# Reading a nanobody interface, swap by swap

The target is a helix-turn-helix conjugative transposon-like domain-containing protein from Brevibacillus, possibly just one domain of it: MSLLTLVKRAQNNDESAMVEIIERFEPKIRKSLRFTDISVREDIHQEIVFRMIKAVKSYRLANESNRLIDREPL

The starting binder is a nanobody (VHH) of 121 residues: QVQLVESGGGSVQAGGSLRLSCAASGYLYKFRPIAWFRQAPGKGDERVAVILVGASVTNYADSVKGRFTISQDNAKNTVYLQMNSLKPEDTALYYCASTTLRSWGEPYDNWGQGTQVTVSS

A model of the two together, with the target as the first chain:
């Protein structure tokens, strides 16, 4: 199932979709912490996941125009 | 490092129920995924259920939806798998898995040893 489909489902209160997104990103989250002091990694991991949940819920799809503005290169 | 120990396996007739426990040796941090997997003889691993700790949100494999429920008890650092309406094809070694913050190649890198579930027809 595509990431975009999962994001749409999560925005419609499908908790299973949110869990799958977080699960898929766990290796990337952990990799981002690999140079962080082990003593604070747990706290930072929690913050990253919290912010990821917020980002998923606020991600704007290009409704009605069928464009995915947030998918364009920055 | 948190160790995971499964319990509650056993033998049951089809249609029966079992409740598995995954006890953690330490604190289960919020927003970490904890999953139950199973390995049937001659088959690969199947992710059966996932919960995000502290968020009470879950995901299930299609093969167990409506029959299995994952839950947690934060005060006991324990995750449960309630298995109802068991079928012979549910026979497997069931084990729980989590993440550590010390590796990053796989979604799950911290595994229990498992508990056997056998469902007779």
């Amino acid at each position: 199932m595509s990431l975009l489909t999962l994001v749409k489902r999560a925005q419609n209160n499908d908790e299973s979709a949110m869990v799958e997104i977080i699960e898929r990103f766990e290796p990337k989250i952990r990799k981002s912490l690999r140079f962080t002091d082990i003593s604070v990694r747990e706290d930072i991991h929690q913050e990253i996941v919290f912010r990821m949940i917020k980002a998923v819920k606020s991600y704007r799809l290009a409704n009605e125009s069928n464009r995915l503005i947030d998918r364009e290169p920055l | 490092q948190v160790q995971l120990v499964e319990s509650g396996g056993g033998s049951v007739q089809a249609g029966g129920s079992l409740r598995l426990s995954c006890a953690a040796s330490g604190y289960l941090y919020k927003f970490r995924p904890i999953a139950w997997f199973r390995q049937a003889p001659g088959k690969g691993d199947e992710r059966v259920a996932v919960i995000l700790v502290g968020a009470s949100v879950t995901n299930y494999a299609d093969s167990v939806k409506g029959r299995f429920t994952i839950s947690q008890d934060n005060a006991k650092n324990t995750v449960y798998l309630q298995m109802n309406s068991l079928k012979p094809e549910d026979t497997a070694l069931y084990y729980c898995a989590s993440t550590t913050l010390r590796s990053w190649g796989e979604p799950y890198d911290n595994w229990g040893q498992g508990t056997q579930v056998t469902v007779s027809s």

Residues are numbered sequentially along each chain, not by an antibody scheme. The site is helical and runs from the target's E15 to I53. The binder's CDR1 reaches the target's E26 and the stretch from E42 to I53. CDR2 lies against E15 to E23, and CDR3 spans E23 to H45.

All structures and binding outcomes here are computed, with no experimental measurement behind them. Each variant is built on the best design so far and compared with it.

## CDR2 and CDR1

If the V50K variant were made, would it be predicted to lose grip on the target?

Result: Yes, its predicted grip loosens, so V50 stays. This CDR2 valine rests against the target's V19 and E23. Lysine might seem a natural partner for the glutamate, but the variant finds no reliable pose. A long, charged side chain probably suits the nonpolar contact with V19 poorly.

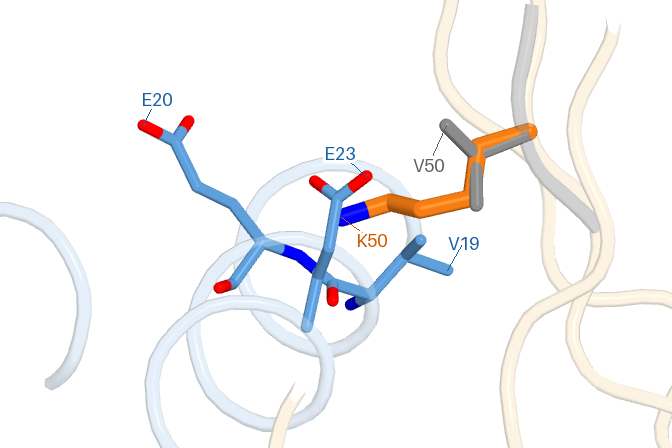
V50K laid onto the earlier design's pose near the target's V19, E20 and E23, with the old side chain gray, the new one orange and target residues blue. The close-ups each come from a single predicted structure, whose polar contacts are dashed; some don't hold up in repeat predictions, and the text doesn't count them.

Should A55P be a priority when choosing which binders to make?

Result: Yes, predicted binding rises, and the swap is carried forward. Neither alanine nor proline at this CDR2 position makes a lasting contact with the target, but the binder's N59 gains a hydrogen bond to the backbone of the target's S16. Proline restricts backbone motion, so it may help by steadying the loop.

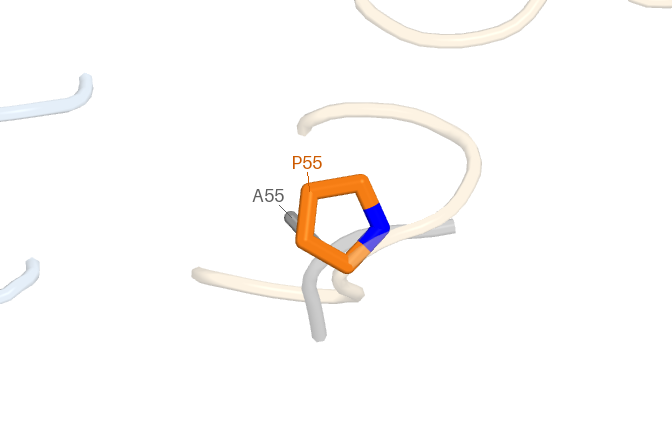
A55P, with no target residue close enough to be drawn.

Does F31P strengthen or weaken the modelled complex?

Result: It weakens the modelled complex greatly and is dropped. The binder's F31, in CDR1, covers the target's Q46, V49, F50 and I53, a largely hydrophobic patch. With proline there, no dependable pose emerges. Its small ring probably cannot cover the patch, and it may also bend the loop.

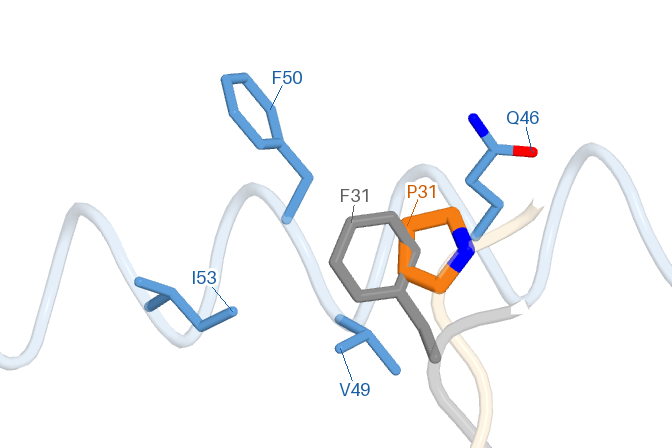
F31P beside the target's Q46, V49, F50 and I53.

If the binder carried Y29K, would its predicted binding get stronger?

Result: Yes, predicted binding strengthens, and K29 is kept. Both tyrosine and lysine at this CDR1 position lie against the target's E42, while the binder's framework R47 stops packing against the target's E23. A positive charge near E42 plausibly helps, although no new salt bridge appears to confirm that reading.

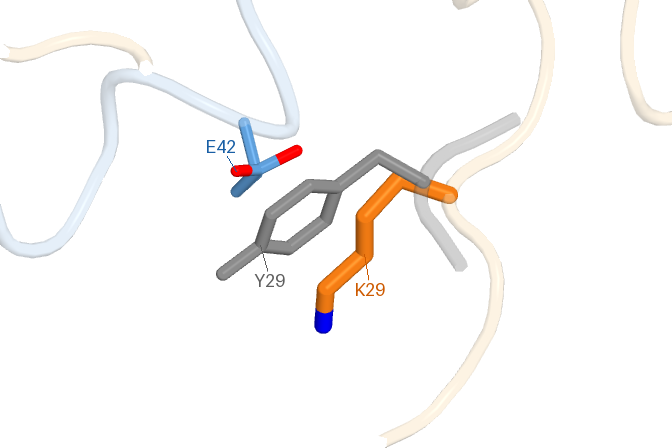
Y29K beside the target's E42.

Suppose V57L is introduced. What happens to predicted binding?

Result: Predicted binding improves by a large margin, and L57 joins the design. In CDR2, valine touches the target's E15 and V19, whereas leucine touches E15 and M18. The binder's T58 also picks up a backbone hydrogen bond to the target's S16. Leucine's extra length likely lets it reach the nonpolar methionine and seat the loop better.

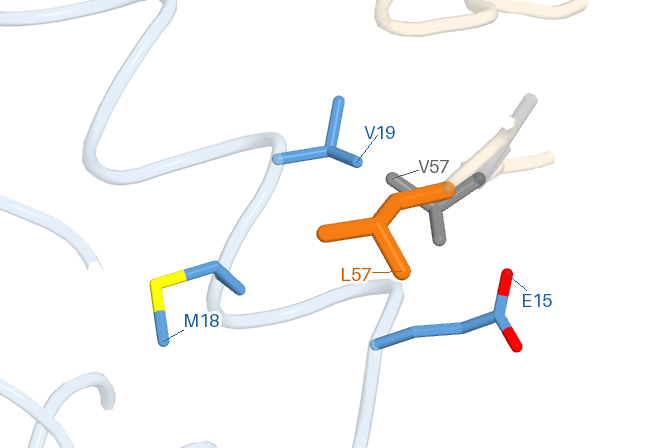
V57L among the target's E15, M18 and V19.

## The aromatic contacts and CDR3

Would the F31L/T99Q variant be expected to lose grip?

Result: Yes, its expected grip loosens, and neither swap is kept. The binder's L31 still meets the target's Q46, V49 and F50 but misses I53. In CDR3, T99 packs against the target's R30, while Q99 only grazes E26, R30 and H45. The binder's K29 gains a salt bridge and W104 gains a contact, but its P33, V50 and L52 each lose packing. Looser packing may explain the decline, and either swap could be responsible.

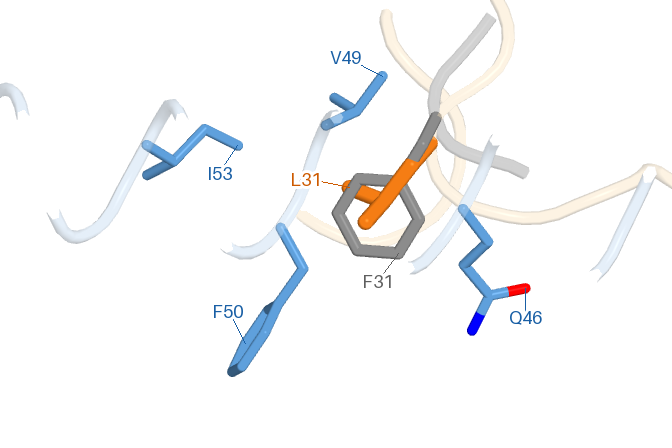
F31L beside the target's Q46, V49, F50 and I53.

Does Y108L deserve priority among the binders to make?

Result: No, predicted binding falls steeply, so Y108 remains. This CDR3 tyrosine both leans on the target's E23 and hydrogen-bonds to it. The leucine variant has no trustworthy pose. Leucine offers neither a hydroxyl nor a flat ring, and either could be what this contact needs.

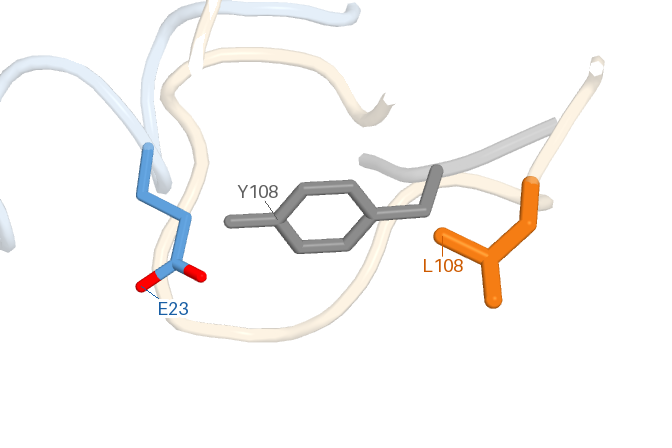
Y108L laid onto the earlier design's pose beside the target's E23.

Is P107H predicted to strengthen or weaken the complex?

Result: It is predicted to weaken it severely and is set aside. The binder's P107, in CDR3, sits against the target's P27, and its backbone hydrogen-bonds to the target's R30. With histidine, the binder settles into no convincing pose. Proline probably supplies both a compact contact and the loop shape that presents this backbone.

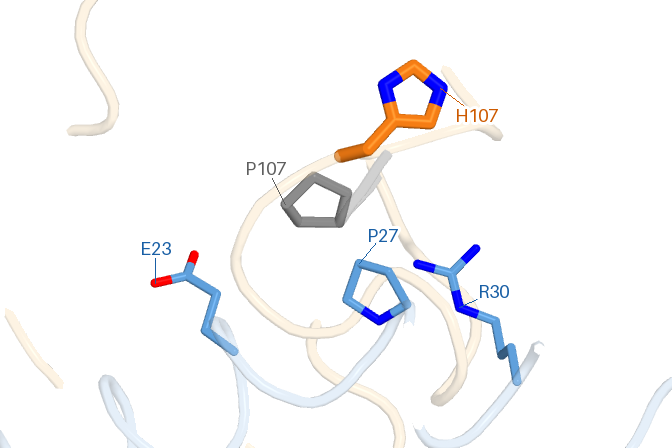
P107H laid onto the earlier design's pose near the target's E23, P27 and R30.

## CDR2 and the other loops

With T58I, would the binder's computed binding get stronger?

Result: No, computed binding stays about the same, and T58 is retained. This CDR2 threonine hydrogen-bonds to the target's E15 through its side chain, and to E15 and S16 through its backbone. Isoleucine keeps only the backbone bond to E15, while the binder's N59 gains a hydrogen bond to S16. The hydroxyl seems dispensable, perhaps because the neighbor compensates.

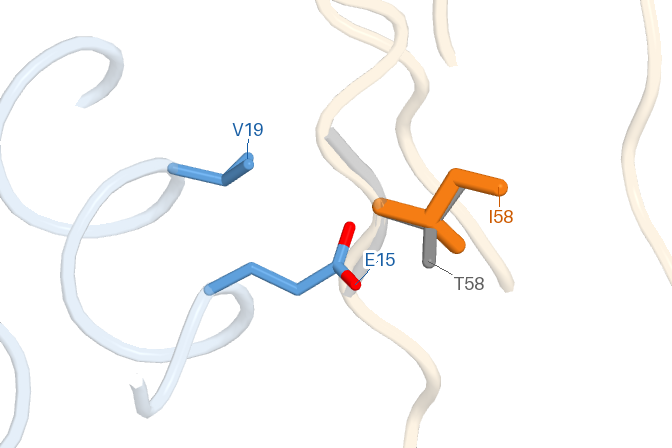
T58I near the target's E15 and V19.

Suppose the binder takes on L57T/P107N. What happens to its predicted binding?

Result: Predicted binding weakens sharply, and the pair is discarded. No reliable pose remains to show what replaces L57's packing on the target's E15 and M18, or P107's contacts with the target's P27 and R30. Both swaps put polar groups in place of nonpolar ones. The earlier P107H result makes the loss of proline a suspect, but the effects cannot be separated here.

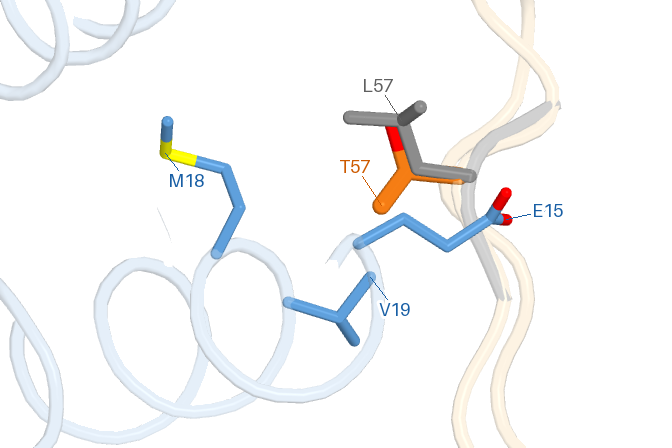
L57T laid onto the earlier design's pose near the target's E15, M18 and V19.

If P33L/S103P were made, would its modelled grip loosen?

Result: No, its modelled grip tightens, and both swaps are carried forward. In CDR1, P33 touches the target's E26, whereas L33 reaches I22 and E23. In CDR3, S103's backbone hydrogen bond to the target's R30 gives way to P103 packing against R34.

Nearby contacts shift too. The binder's T100 now bonds to R30 through its backbone, T99 moves from R30 to E26, and N59 gains a bond to the target's S16. The binder's R32 leaves the target's H45, and T58 loses a backbone bond to S16. Hydrophobic contact with I22 and a stiffer CDR3 are both plausible benefits, but neither swap is tested alone.

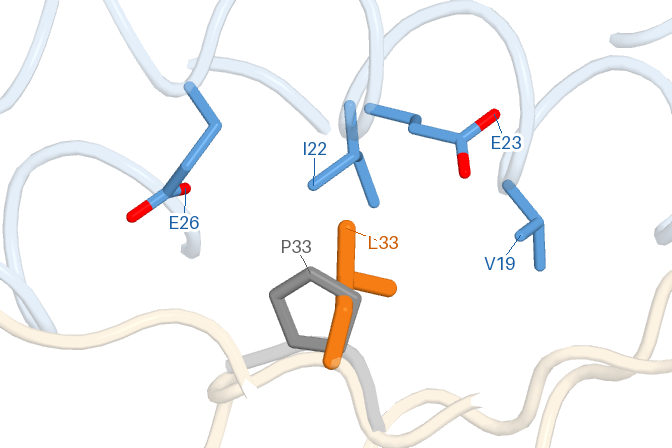
P33L among the target's V19, I22, E23 and E26.

Should L33K/P55I move up the list of binders to make?

Result: No, predicted binding drops a long way, so L33 and P55 stay. The binder's K33 trades leucine's packing on the target's I22 and E23 for a salt bridge with E23. I55 reaches the target's F50 and I53, where proline has no steady contact, and the binder's L52 gains contact with the target's V19. However, the binder's F31 loses the target's V49 and F50, and R32 loses its salt bridge to E42. The new contacts appear to come at the cost of more valuable ones, though neither swap can be singled out.

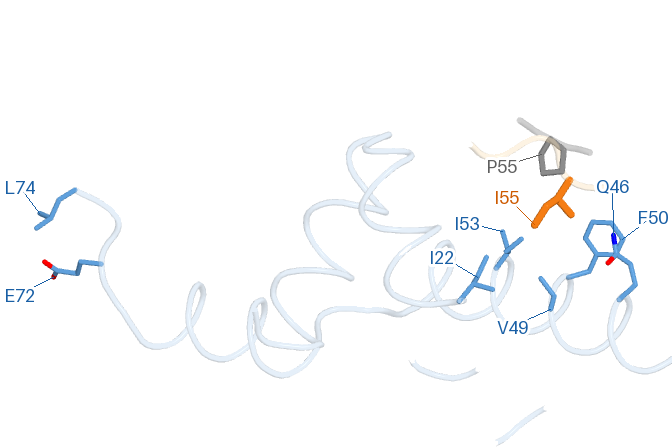
P55I with the target's I22, Q46, V49, F50, I53, E72 and L74.

## CDR2 from position 55 to 59

Does N59K strengthen or weaken the predicted complex?

Result: It does neither in the prediction, and N59 stays. The binder's asparagine hydrogen-bonds to the side chain and backbone of the target's S16 and packs against S16 and V19. Lysine preserves the packing but exchanges those bonds for a salt bridge with the target's E20, and the binder's R47 packs against E23 no longer. The gain and losses seem to cancel.

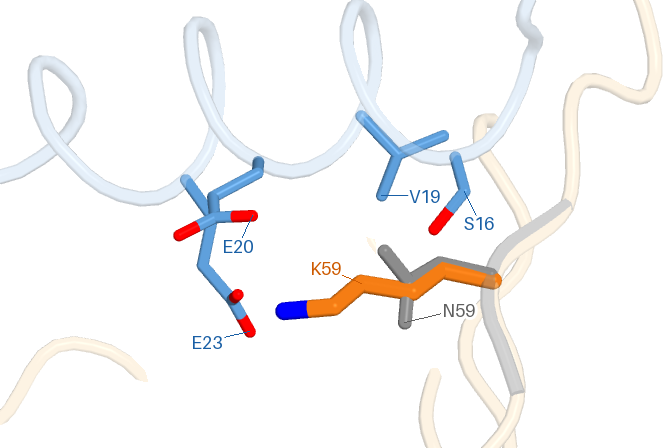
N59K near the target's S16, V19, E20 and E23.

If the binder carried S56Q, would stronger binding be expected?

Result: No, expected binding hardly changes, and the swap is not adopted. Serine and glutamine alike only brush the target's E15. This position probably lies too near the edge of the interface for a longer polar side chain to matter.

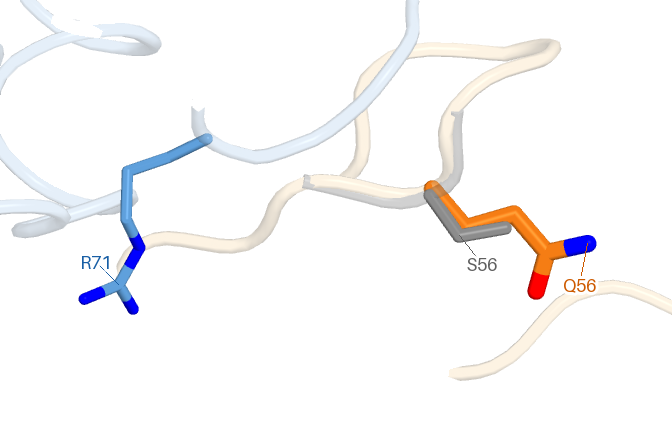
S56Q with the target's R71.

Suppose P55A/L57V is introduced. How does computed binding respond?

Result: Computed binding becomes much weaker, so P55 and L57 remain. Position 55 has no steady target contact either way. The binder's V57 keeps the target's E15 but falls back from M18 to V19, and N59 loses a hydrogen bond to the target's S16. This pair undoes swaps that each helped earlier, which supports their value without showing how the loss is shared.

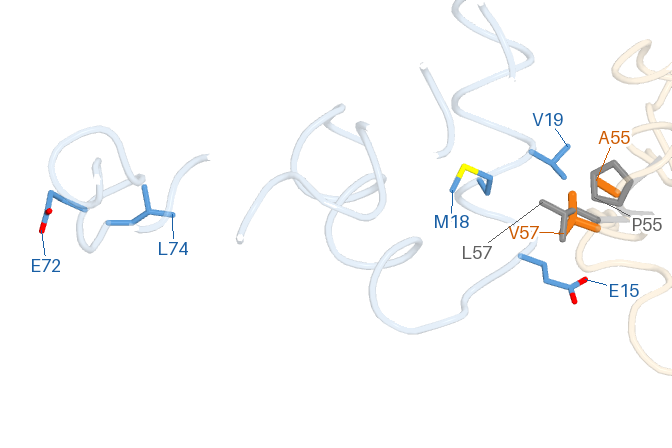
L57V and P55A with the target's E15, M18, V19, E72 and L74.

Would the P55K/N59Q variant be predicted to lose grip?

Result: Yes, its predicted grip loosens, and it is not kept. Like proline, the binder's K55 forms no lasting contact. Q59 preserves asparagine's contacts with the target's S16 and V19 and adds a hydrogen bond to E20. The binder's K30 gains packing on the target's Q46, while R47 loses packing on E23. These contacts do not explain the decline. Losing proline's stiffness would fit the other variants at position 55, but remains an inference.

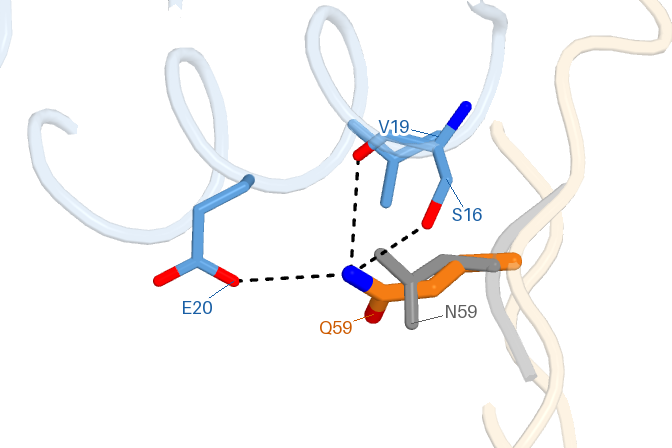
N59Q near the target's S16, V19 and E20.

## The whole interface

The best design overall carries Y29K/P33L/A55P/V57L/S103P. Its predicted binding is far better than that of the start, and its interface is modelled with confidence.

Its sequence is: QVQLVESGGGSVQAGGSLRLSCAASGYLKKFRLIAWFRQAPGKGDERVAVILVGPSLTNYADSVKGRFTISQDNAKNTVYLQMNSLKPEDTALYYCASTTLRPWGEPYDNWGQGTQVTVSS

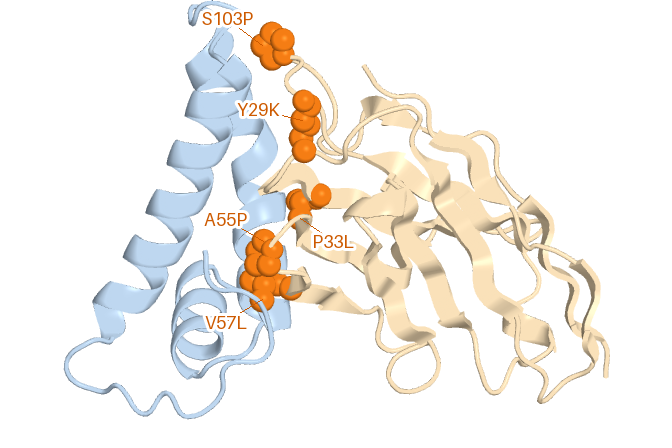
The final complex, with the target pale blue, the binder pale orange and side chains that differ from the start as orange spheres.

The predictions favor nonpolar side chains on the target's hydrophobic spots: phenylalanine at binder position 31 for V49 and F50, leucine at 57 for M18, and valine at 50 for V19. Leucine at 33 covers I22, though its benefit is seen only together with P103. Around the target's acidic residues, the favored design has K29 and R32 at E42, and Y108 and R47 at E23. Its CDR3 holds the target's R30 through backbone hydrogen bonds and a salt bridge from D109.

The predictions also favor proline at binder positions 55 and 107, probably for loop shape, while positions 56, 58 and 59 tolerate the single swaps tried. They argue against replacing the binder's F31, P107 or Y108, shortening L57, or placing lysine at 50 or 33 in pursuit of a salt bridge at the expense of packing.